The target is a putative transcriptional regulator from Burkholderiaceae, possibly just one domain of it.

Target sequence: MKSAKQLIDELCADGFTQARIAELAEVTQATISRMQAGVSEGRAGTLRKLFEIHQQHFGDKTAEQVAA

Starting antibody Fv, numbered sequentially along each chain: VH: QVQLQESGPGLVKPSETLSLTCTVSGGSVKNILYRWGWIRQPPGKGLEWIGSINHSGSTKYNPSLKSRVTISVDTSKNQFSLKMNSMTAADTAVYYCARVTPPEDKSAPPDAPLSFDYWGQGTLVTVSS VL: QSALTQPPSVSGAPGQRVAISCTGSSANIGAGNNVHWYQQLPRTAPKLLIYGNKPGHSGVPDRFSGSQSGTSASLVITGLQPEDEADYFCQSFDNSLEAWVFGTGTKVTVL

Predicted starting complex, target first:
């Protein structure tokens, strides 16, 4: 199971900023920064949103490539 | 691929409330990456953004219309809706629903202006007695 | 009136270059906000054509390009084709209005 840090790192490597992730997860950018730094694991609800953002972004990208 | 379809009455009496629904297929209103929006176009005129909603029901409205507008989402029907109170002749327009997506450019900041990549066919709403 | 102003119409013969201006202000384009362009074919919904300076979807021909400088933006069509006859709208975010704003629209006529 990927950690919050891994999810955020992978999203950022693919063009997301901390501010965009924070907006989607409905938390502050400071919260995302602390989670990416490994200082905080965040709340379970935030982690679930990070999983969902990651799944939709990487799964959606693959589906579009196949459909094209 | 995502498709959007507007539905609702084409005629509304002055002072009454417009109610439109957008049905989404080939995608989900639950998708956390996207917002779902309403835009209108008066006959022979330009486009006006009305507002948008995300998967959790968080709305953003054009401040010039905010007092009269409510956007809602029904995830069980894969739909989102527009209600606009106190309709006048000036509100006669083609109403479009659209998917709101962030820029694809990796260098753009995440709070950069969003675009409307998929649109419904539009529905004409006439306000007349 | 409109936060983004466009000429009402432009025209050109097939193969010619046309440019559509989008004049904004320090509150929108001049604030560094991206400009997007939509093509609206007759009696159809608008379609995202240019997003920033990139094609909005894979079917957009290379002859369409967007640029911006200062408080203005431009859509350029090189090698104008009959199927390019449509209405074109620019779009940006206006920081003062706190709203997405669209240009007044330009009808492109192919002679």
């Amino acid at each position: 199971m990927k950690s919050a840090k891994q999810l955020i790192d992978e999203l950022c490597a693919d063009g997301f900023t901390q501010a965009r992730i924070a907006e989607l997860a409905e938390v502050t950018q400071a919260t995302i920064s602390r989670m990416q730094a490994g200082v905080s694991e965040g709340r379970a609800g935030t982690l679930r949103k990070l999983f969902e953002i990651h799944q939709q972004h990487f799964g959606d990208k693959t589906a579009e490539q196949v459909a094209a | 691929q995502v498709q959007l379809q507007e539905s609702g009455p084409g005629l509304v009496k002055p002072s009454e409330t417009l109610s439109l629904t957008c049905t989404v297929s080939g995608g989900s209103v639950k998708n956390i990456l996207y917002r779902w929006g309403w835009i209108r176009q008066p006959p022979g005129k330009g486009l006006e953004w009305i507002g948008s909603i995300n998967h959790s029901g968080s709305t953003k409205y054009n401040p010039s219309l905010k007092s009269r507008v409510t956007i809602s989402v029904d995830t069980s029907k894969n739909q989102f809706s527009l209600k606009m109170n106190s309709m006048t002749a000036a509100d006669t327009a083609v109403y479009y629903c659209a998917r709101v997506t962030p820029p694809e450019d990796k260098s753009a900041p995440p709070d950069a202006p969003l675009s409307f990549d998929y649109w419904g066919q539009g529905t004409l709403v006439t306000v007349s007695s | 009136q409109s936060a983004l102003t466009q000429p009402p119409s432009v025209s050109g013969a097939p193969g010619q270059r046309v440019a559509i201006s989008c004049t904004g202000s320090s509150a929108n384009i001049g604030a560094g906000n991206n400009v997007h362009w939509y093509q609206q074919l007759p009696r159809t919904a608008p379609k995202l054509l240019i997003y920033g300076n990139k094609p909005g979807h894979s079917g957009v021909p290379d002859r369409f390009s967007g640029s911006q400088s200062g408080t203005s933006a431009s859509l350029v069509i090189t090698g104008l084709q009959p199927e390019d006859e449509a209405d074109y709208f620019c779009q940006s975010f206006d920081n003062s209005l706190e709203a997405w704003v669209f240009g007044t629209g330009t009808k492109v006529t192919v002679l």

Every structure and binding outcome here comes from computation, and none has been measured.

The first trial is heavy S56Y, in CDR-H2, and predicted affinity rises. Serine only grazed target Glu26, whereas tyrosine lies against target Lys49 and Glu52 and hydrogen-bonds to Glu52. Nearby, heavy His55 and Ser58 gain hydrogen bonds to Glu52 and Glu26. The ring probably suits the aliphatic stems of these charged helix residues. We keep this as the reference, our best design so far.

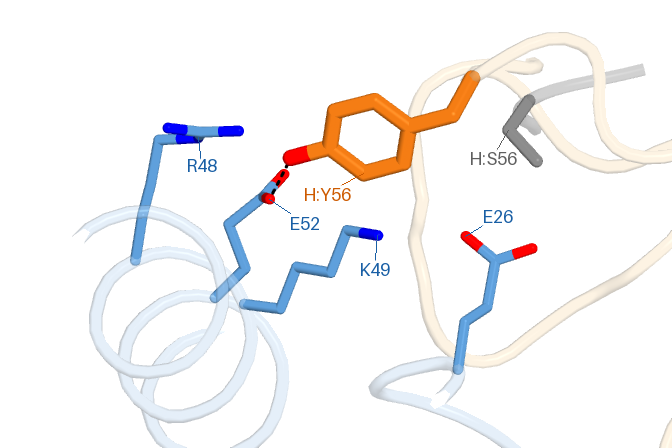
Heavy S56Y with target Glu26, Arg48, Lys49 and Glu52, showing the old side chain in gray, the new in orange and the target in blue. Here and below, any dashes link polar atoms that lie close in one sampled model; the discussion ignores those that don't recur across predictions.

Next come heavy Y56H and L114H, and predicted affinity falls sharply. His56 bonds to target Glu26, abandoning Lys49 and Glu52, and the bonds from heavy His55 and Ser58 disappear. In CDR-H3, His114 bonds to target Glu23, which leucine only brushed. The new bonds apparently cannot replace the network around tyrosine, though either substitution could contribute.

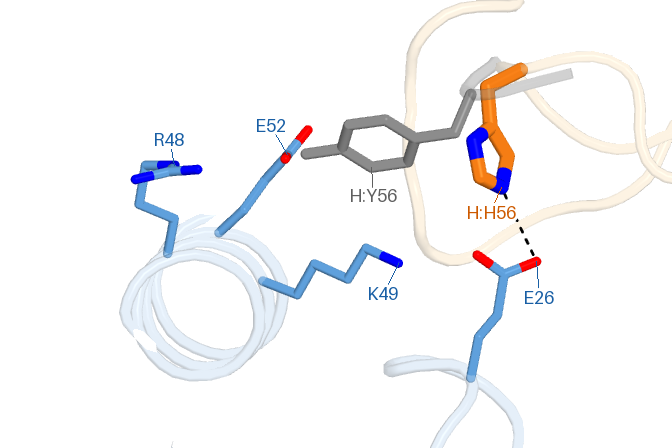
Heavy Y56H with target Glu26, Arg48, Lys49 and Glu52.

Heavy Y56L with P102R is computed to be highly unfavorable. No reliable complex emerges, so we cannot inspect new contacts. Leucine lacks tyrosine's hydroxyl, and arginine puts positive charge where CDR-H3 Pro102 met target Arg20. Either might be responsible.

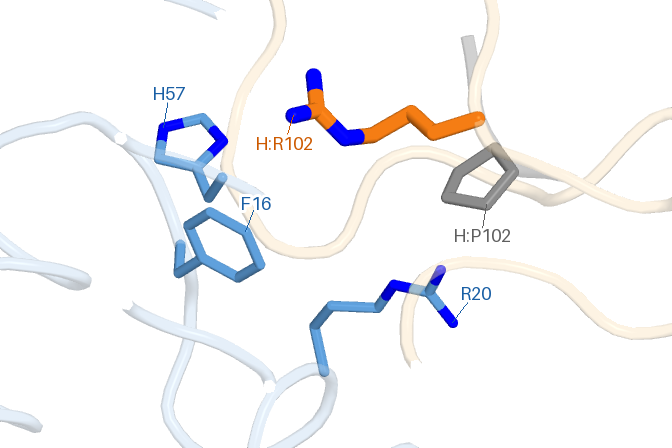
Heavy P102R laid onto the reference complex, with target Phe16, Arg20 and His57.

Now we pair heavy Y34K, in CDR-H1, with heavy E104H, in CDR-H3, and they are expected to enhance affinity. Tyr34 had only skimmed target Asp60, and neither Glu104 nor the new residues hold a steady contact. Heavy Asn31 even loses its hydrogen bond to target Gln56, so the contacts do not explain the gain. Both substitutions enter the reference.

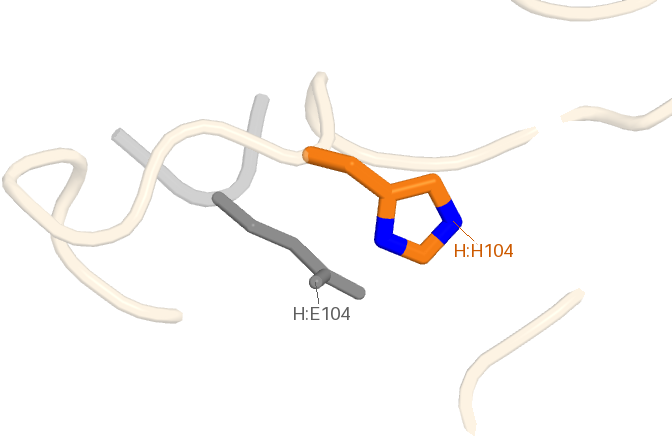
Heavy E104H, with the old binder laid onto the new complex and no target residue near enough to draw.

Heavy L33I with T101K is predicted to be severely damaging. In CDR-H1, Leu33 rested against target Gln56 and His57, while Thr101 in CDR-H3 had no lasting contact. The variant cannot be placed reliably, and this trial alone cannot divide the blame.

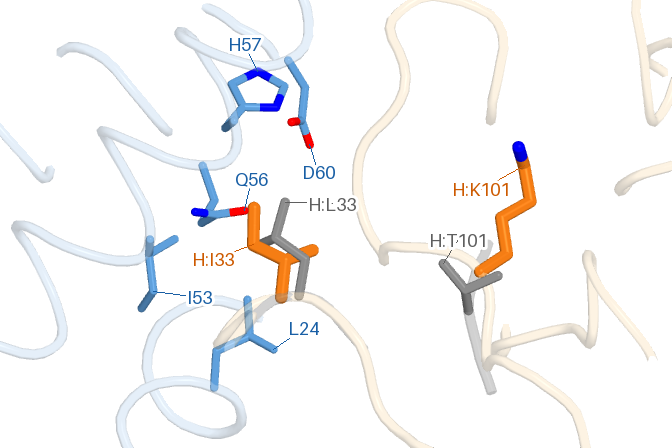
Heavy L33I and T101K with target Leu24, Ile53, Gln56, His57 and Asp60.

With heavy Y56S, predicted affinity falls steeply. Serine returns to grazing target Glu26, giving up Lys49 and Glu52. The heavy His55 and Ser58 bonds vanish, and gains elsewhere, including heavy Asn31 bonding to target Asp60, do not compensate. This reversal suggests that tyrosine organizes its neighbors too.

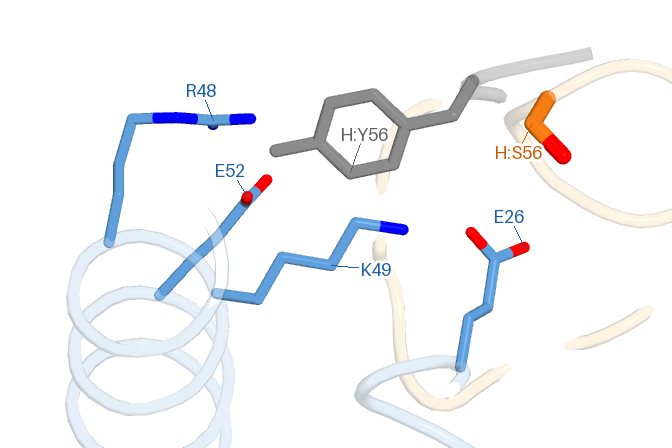
Heavy Y56S with target Glu26, Arg48, Lys49 and Glu52.

Heavy L33I alone is expected to reduce affinity greatly. Isoleucine meets target Gln56 and His57 just as leucine did, so the contacts offer no explanation. Perhaps branching closer to the backbone spoils the fit or strains the loop.

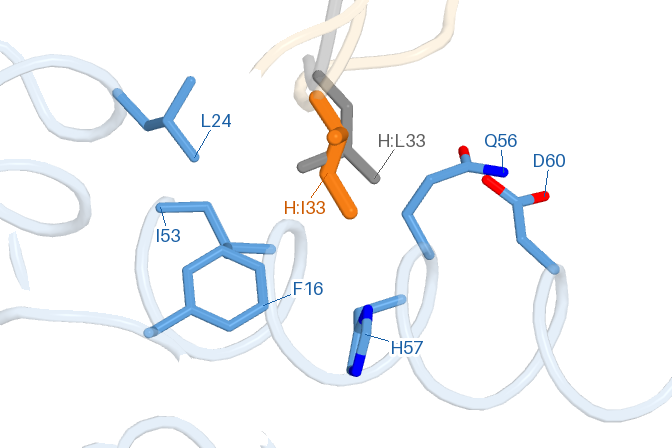
Heavy L33I with target Phe16, Leu24, Ile53, Gln56, His57 and Asp60.

Heavy T101K alone is computed to be unfavorable. Neither threonine nor lysine steadily touches the target, so any cost is presumably indirect, perhaps through the shape of CDR-H3.

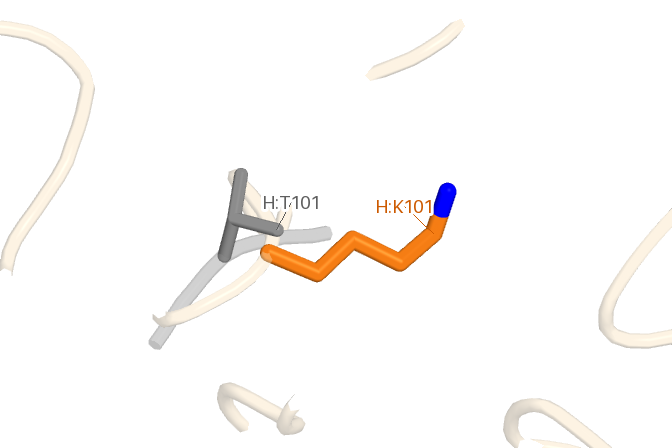
Heavy T101K, with no target residue near enough to draw.

When we make heavy I32N, in CDR-H1, predicted affinity falls dramatically. Isoleucine nestled against target Lys49, Glu52 and Ile53, and asparagine yields no dependable complex. A polar amide is probably a poor partner for the hydrocarbon surface these residues present.

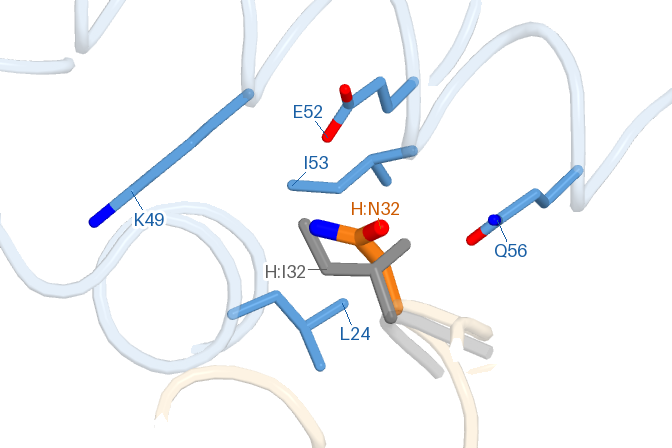
Heavy I32N with target Leu24, Lys49, Glu52, Ile53 and Gln56.

Heavy I32F with L114T is predicted to be very damaging. Phe32 retains target Glu52 and Ile53 but trades Lys49 for Gln56, while Thr114 loses leucine's faint contact with target Arg20 and Glu23. Heavy His55 also loses its bond to Glu52, and heavy Tyr56 its packing there. The bulky ring may disturb CDR-H2, but its effect is not isolated.

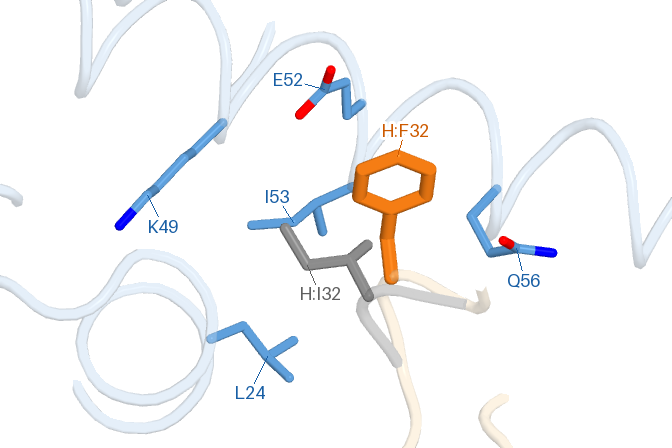
Heavy I32F with target Leu24, Lys49, Glu52, Ile53 and Gln56.

For heavy N31S, in CDR-H1, predicted affinity falls a long way. Asparagine leaned against target Gln56, and serine hydrogen-bonds to it instead. The lost packing may matter more than an exposed bond that competes with water, though so small a change hardly explains the size of the drop.

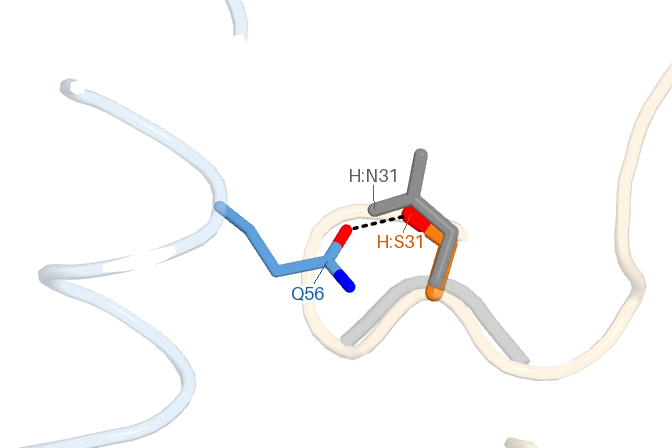
Heavy N31S with target Gln56.

Heavy P102F together with light F93Y is predicted to be advantageous. Phe102 only skims target Arg20, as proline does in the reference, and light position 93, in CDR-L3, has no steady contact either way. However, heavy Asp111 gains a hydrogen bond to target Thr17 and a salt bridge to Arg20, and heavy Leu114 settles against Arg20. CDR-H3 seems better seated, though we cannot credit either substitution individually. This becomes the reference.

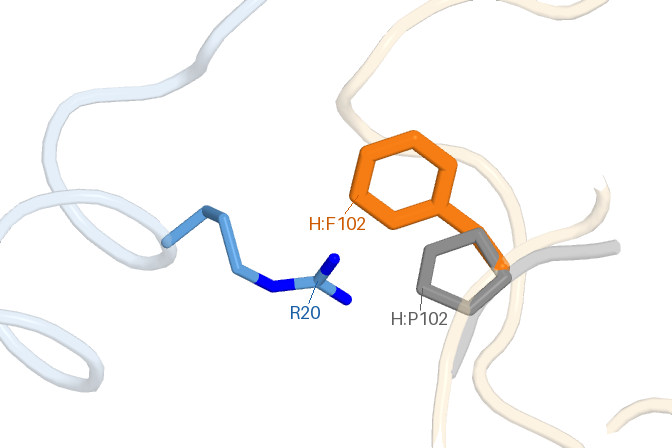
Heavy P102F with target Arg20.

Combining heavy L33I and D111I is expected to reduce affinity substantially. Ile33 keeps leucine's partners, target Ile53, Gln56 and His57. Ile111 forfeits aspartate's hold on target Thr17 and Arg20, and heavy Pro110 leaves target Asp14, Gly15 and Phe16. Losing the salt bridge plausibly hurts, but L33I was already costly by itself.

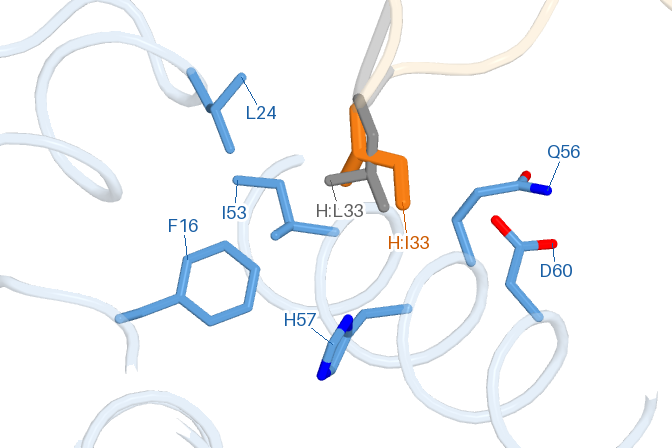
Heavy L33I with target Phe16, Leu24, Ile53, Gln56, His57 and Asp60.

Heavy P103Y, in CDR-H3, is predicted to be tolerated, with essentially no change. Proline had no steady partner, and tyrosine only brushes target His57, probably too lightly to matter. The reference keeps proline.

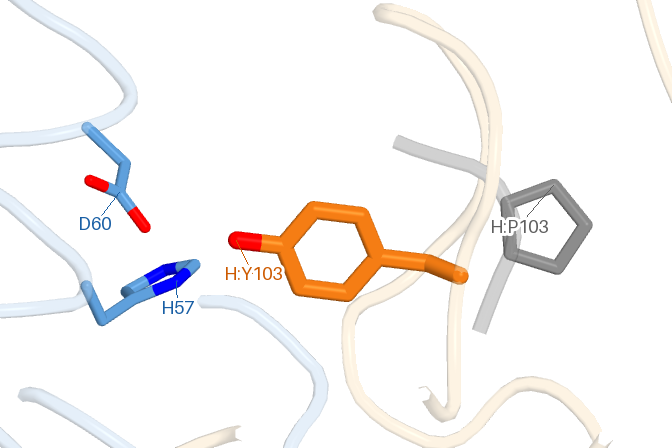
Heavy P103Y with target His57 and Asp60.

On this reference, heavy L33I alone is computed to be strongly unfavorable. Isoleucine adds target Leu24 to leucine's partners, and heavy His104 gains a bond to target His57. Yet the heavy His55 bond and Tyr56 packing at target Glu52 are lost, as is heavy Pro110's contact with target Asp14. A local gain may come at the expense of the wider fit.

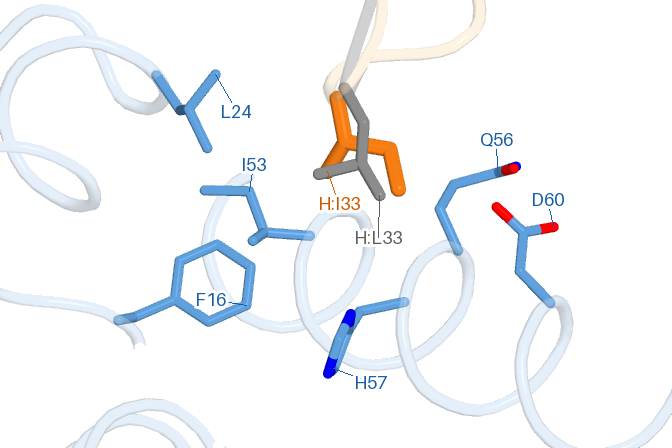
Heavy L33I with target Phe16, Leu24, Ile53, Gln56, His57 and Asp60.

We revisit heavy L33I with T101K, and predicted affinity falls heavily. Ile33 keeps leucine's partners, and Lys101 forms a salt bridge with target Glu64, which threonine did not reach. But the antibody shifts, and CDR-H2 loses contacts with target Glu52 and Glu26. The bridge apparently cannot pay for that displacement.

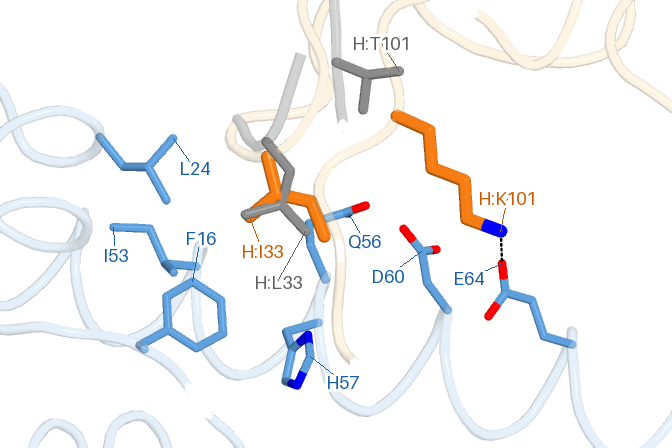
Heavy L33I and T101K with target Phe16, Leu24, Ile53, Gln56, His57, Asp60 and Glu64.

Heavy L33K with Y56D is predicted to be deeply damaging. No trustworthy complex is obtained. Lysine brings charge to leucine's site by target Ile53. Aspartate replaces a tyrosine that by now bonds to target Arg48 as well as Glu52, and it might repel that glutamate. We cannot separate the two effects.

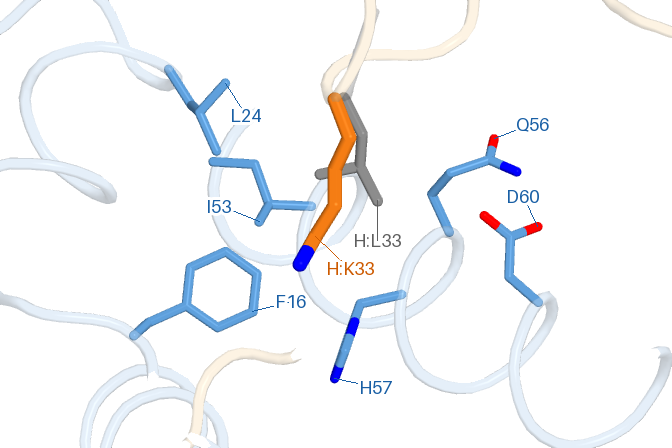
Heavy L33K laid onto the reference complex, with target Phe16, Leu24, Ile53, Gln56, His57 and Asp60.

Heavy N31W and P110H are expected to reduce affinity drastically. The antibody moves, and Trp31 meets target Glu64 instead of Gln56. His110 keeps target Gly15 and Phe16 and adds hydrogen bonds involving backbone atoms, but loses proline's contacts with target Asp14 and His57. Either larger side chain could be upsetting the fit.

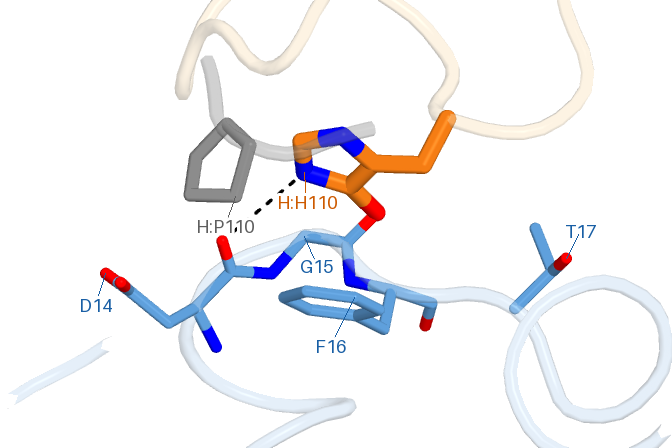
Heavy P110H, with the old binder laid onto the new complex, beside target Asp14, Gly15, Phe16 and Thr17.

The best design overall carries heavy Y34K, S56Y, P102F and E104H, plus light F93Y. Its predicted affinity is far above that of the starting antibody, and its interface is modelled with confidence.

Final sequence: VH: QVQLQESGPGLVKPSETLSLTCTVSGGSVKNILKRWGWIRQPPGKGLEWIGSINHYGSTKYNPSLKSRVTISVDTSKNQFSLKMNSMTAADTAVYYCARVTFPHDKSAPPDAPLSFDYWGQGTLVTVSS VL: QSALTQPPSVSGAPGQRVAISCTGSSANIGAGNNVHWYQQLPRTAPKLLIYGNKPGHSGVPDRFSGSQSGTSASLVITGLQPEDEADYFCQSYDNSLEAWVFGTGTKVTVL

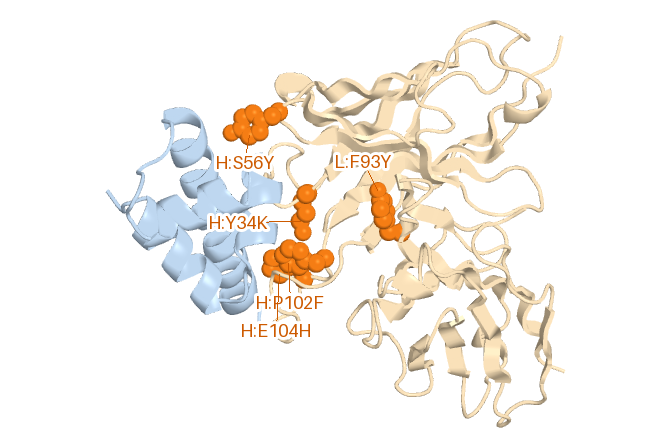
The final complex, with the target pale blue, the antibody pale orange and the substituted side chains as orange spheres.

So what does this target want? The predictions favor an interface carried by the heavy chain. Along the target helix from Arg48 to His57, they favor asparagine at heavy 31, isoleucine at 32 and specifically leucine at 33. Heavy 56 calls for tyrosine, which combines packing with hydrogen bonds to target Arg48 and Glu52. Around it, heavy His55, Ser58 and Lys60 supply polar partners for target Glu52, Glu26 and Glu23.

In CDR-H3, the favored arrangement has compact Pro110 against the target's Asp14 to Phe16 loop, acidic Asp111 engaging target Thr17 and Arg20, and hydrophobic Leu114 beside Arg20, although none of these was varied alone.

The predictions argue against isoleucine at heavy 33, asparagine at 32, serine at 31, lysine at 101 and giving up Tyr56. They also caution against accepting a new hydrogen bond or salt bridge when it comes with the loss of CDR-H2's hold on target Glu52.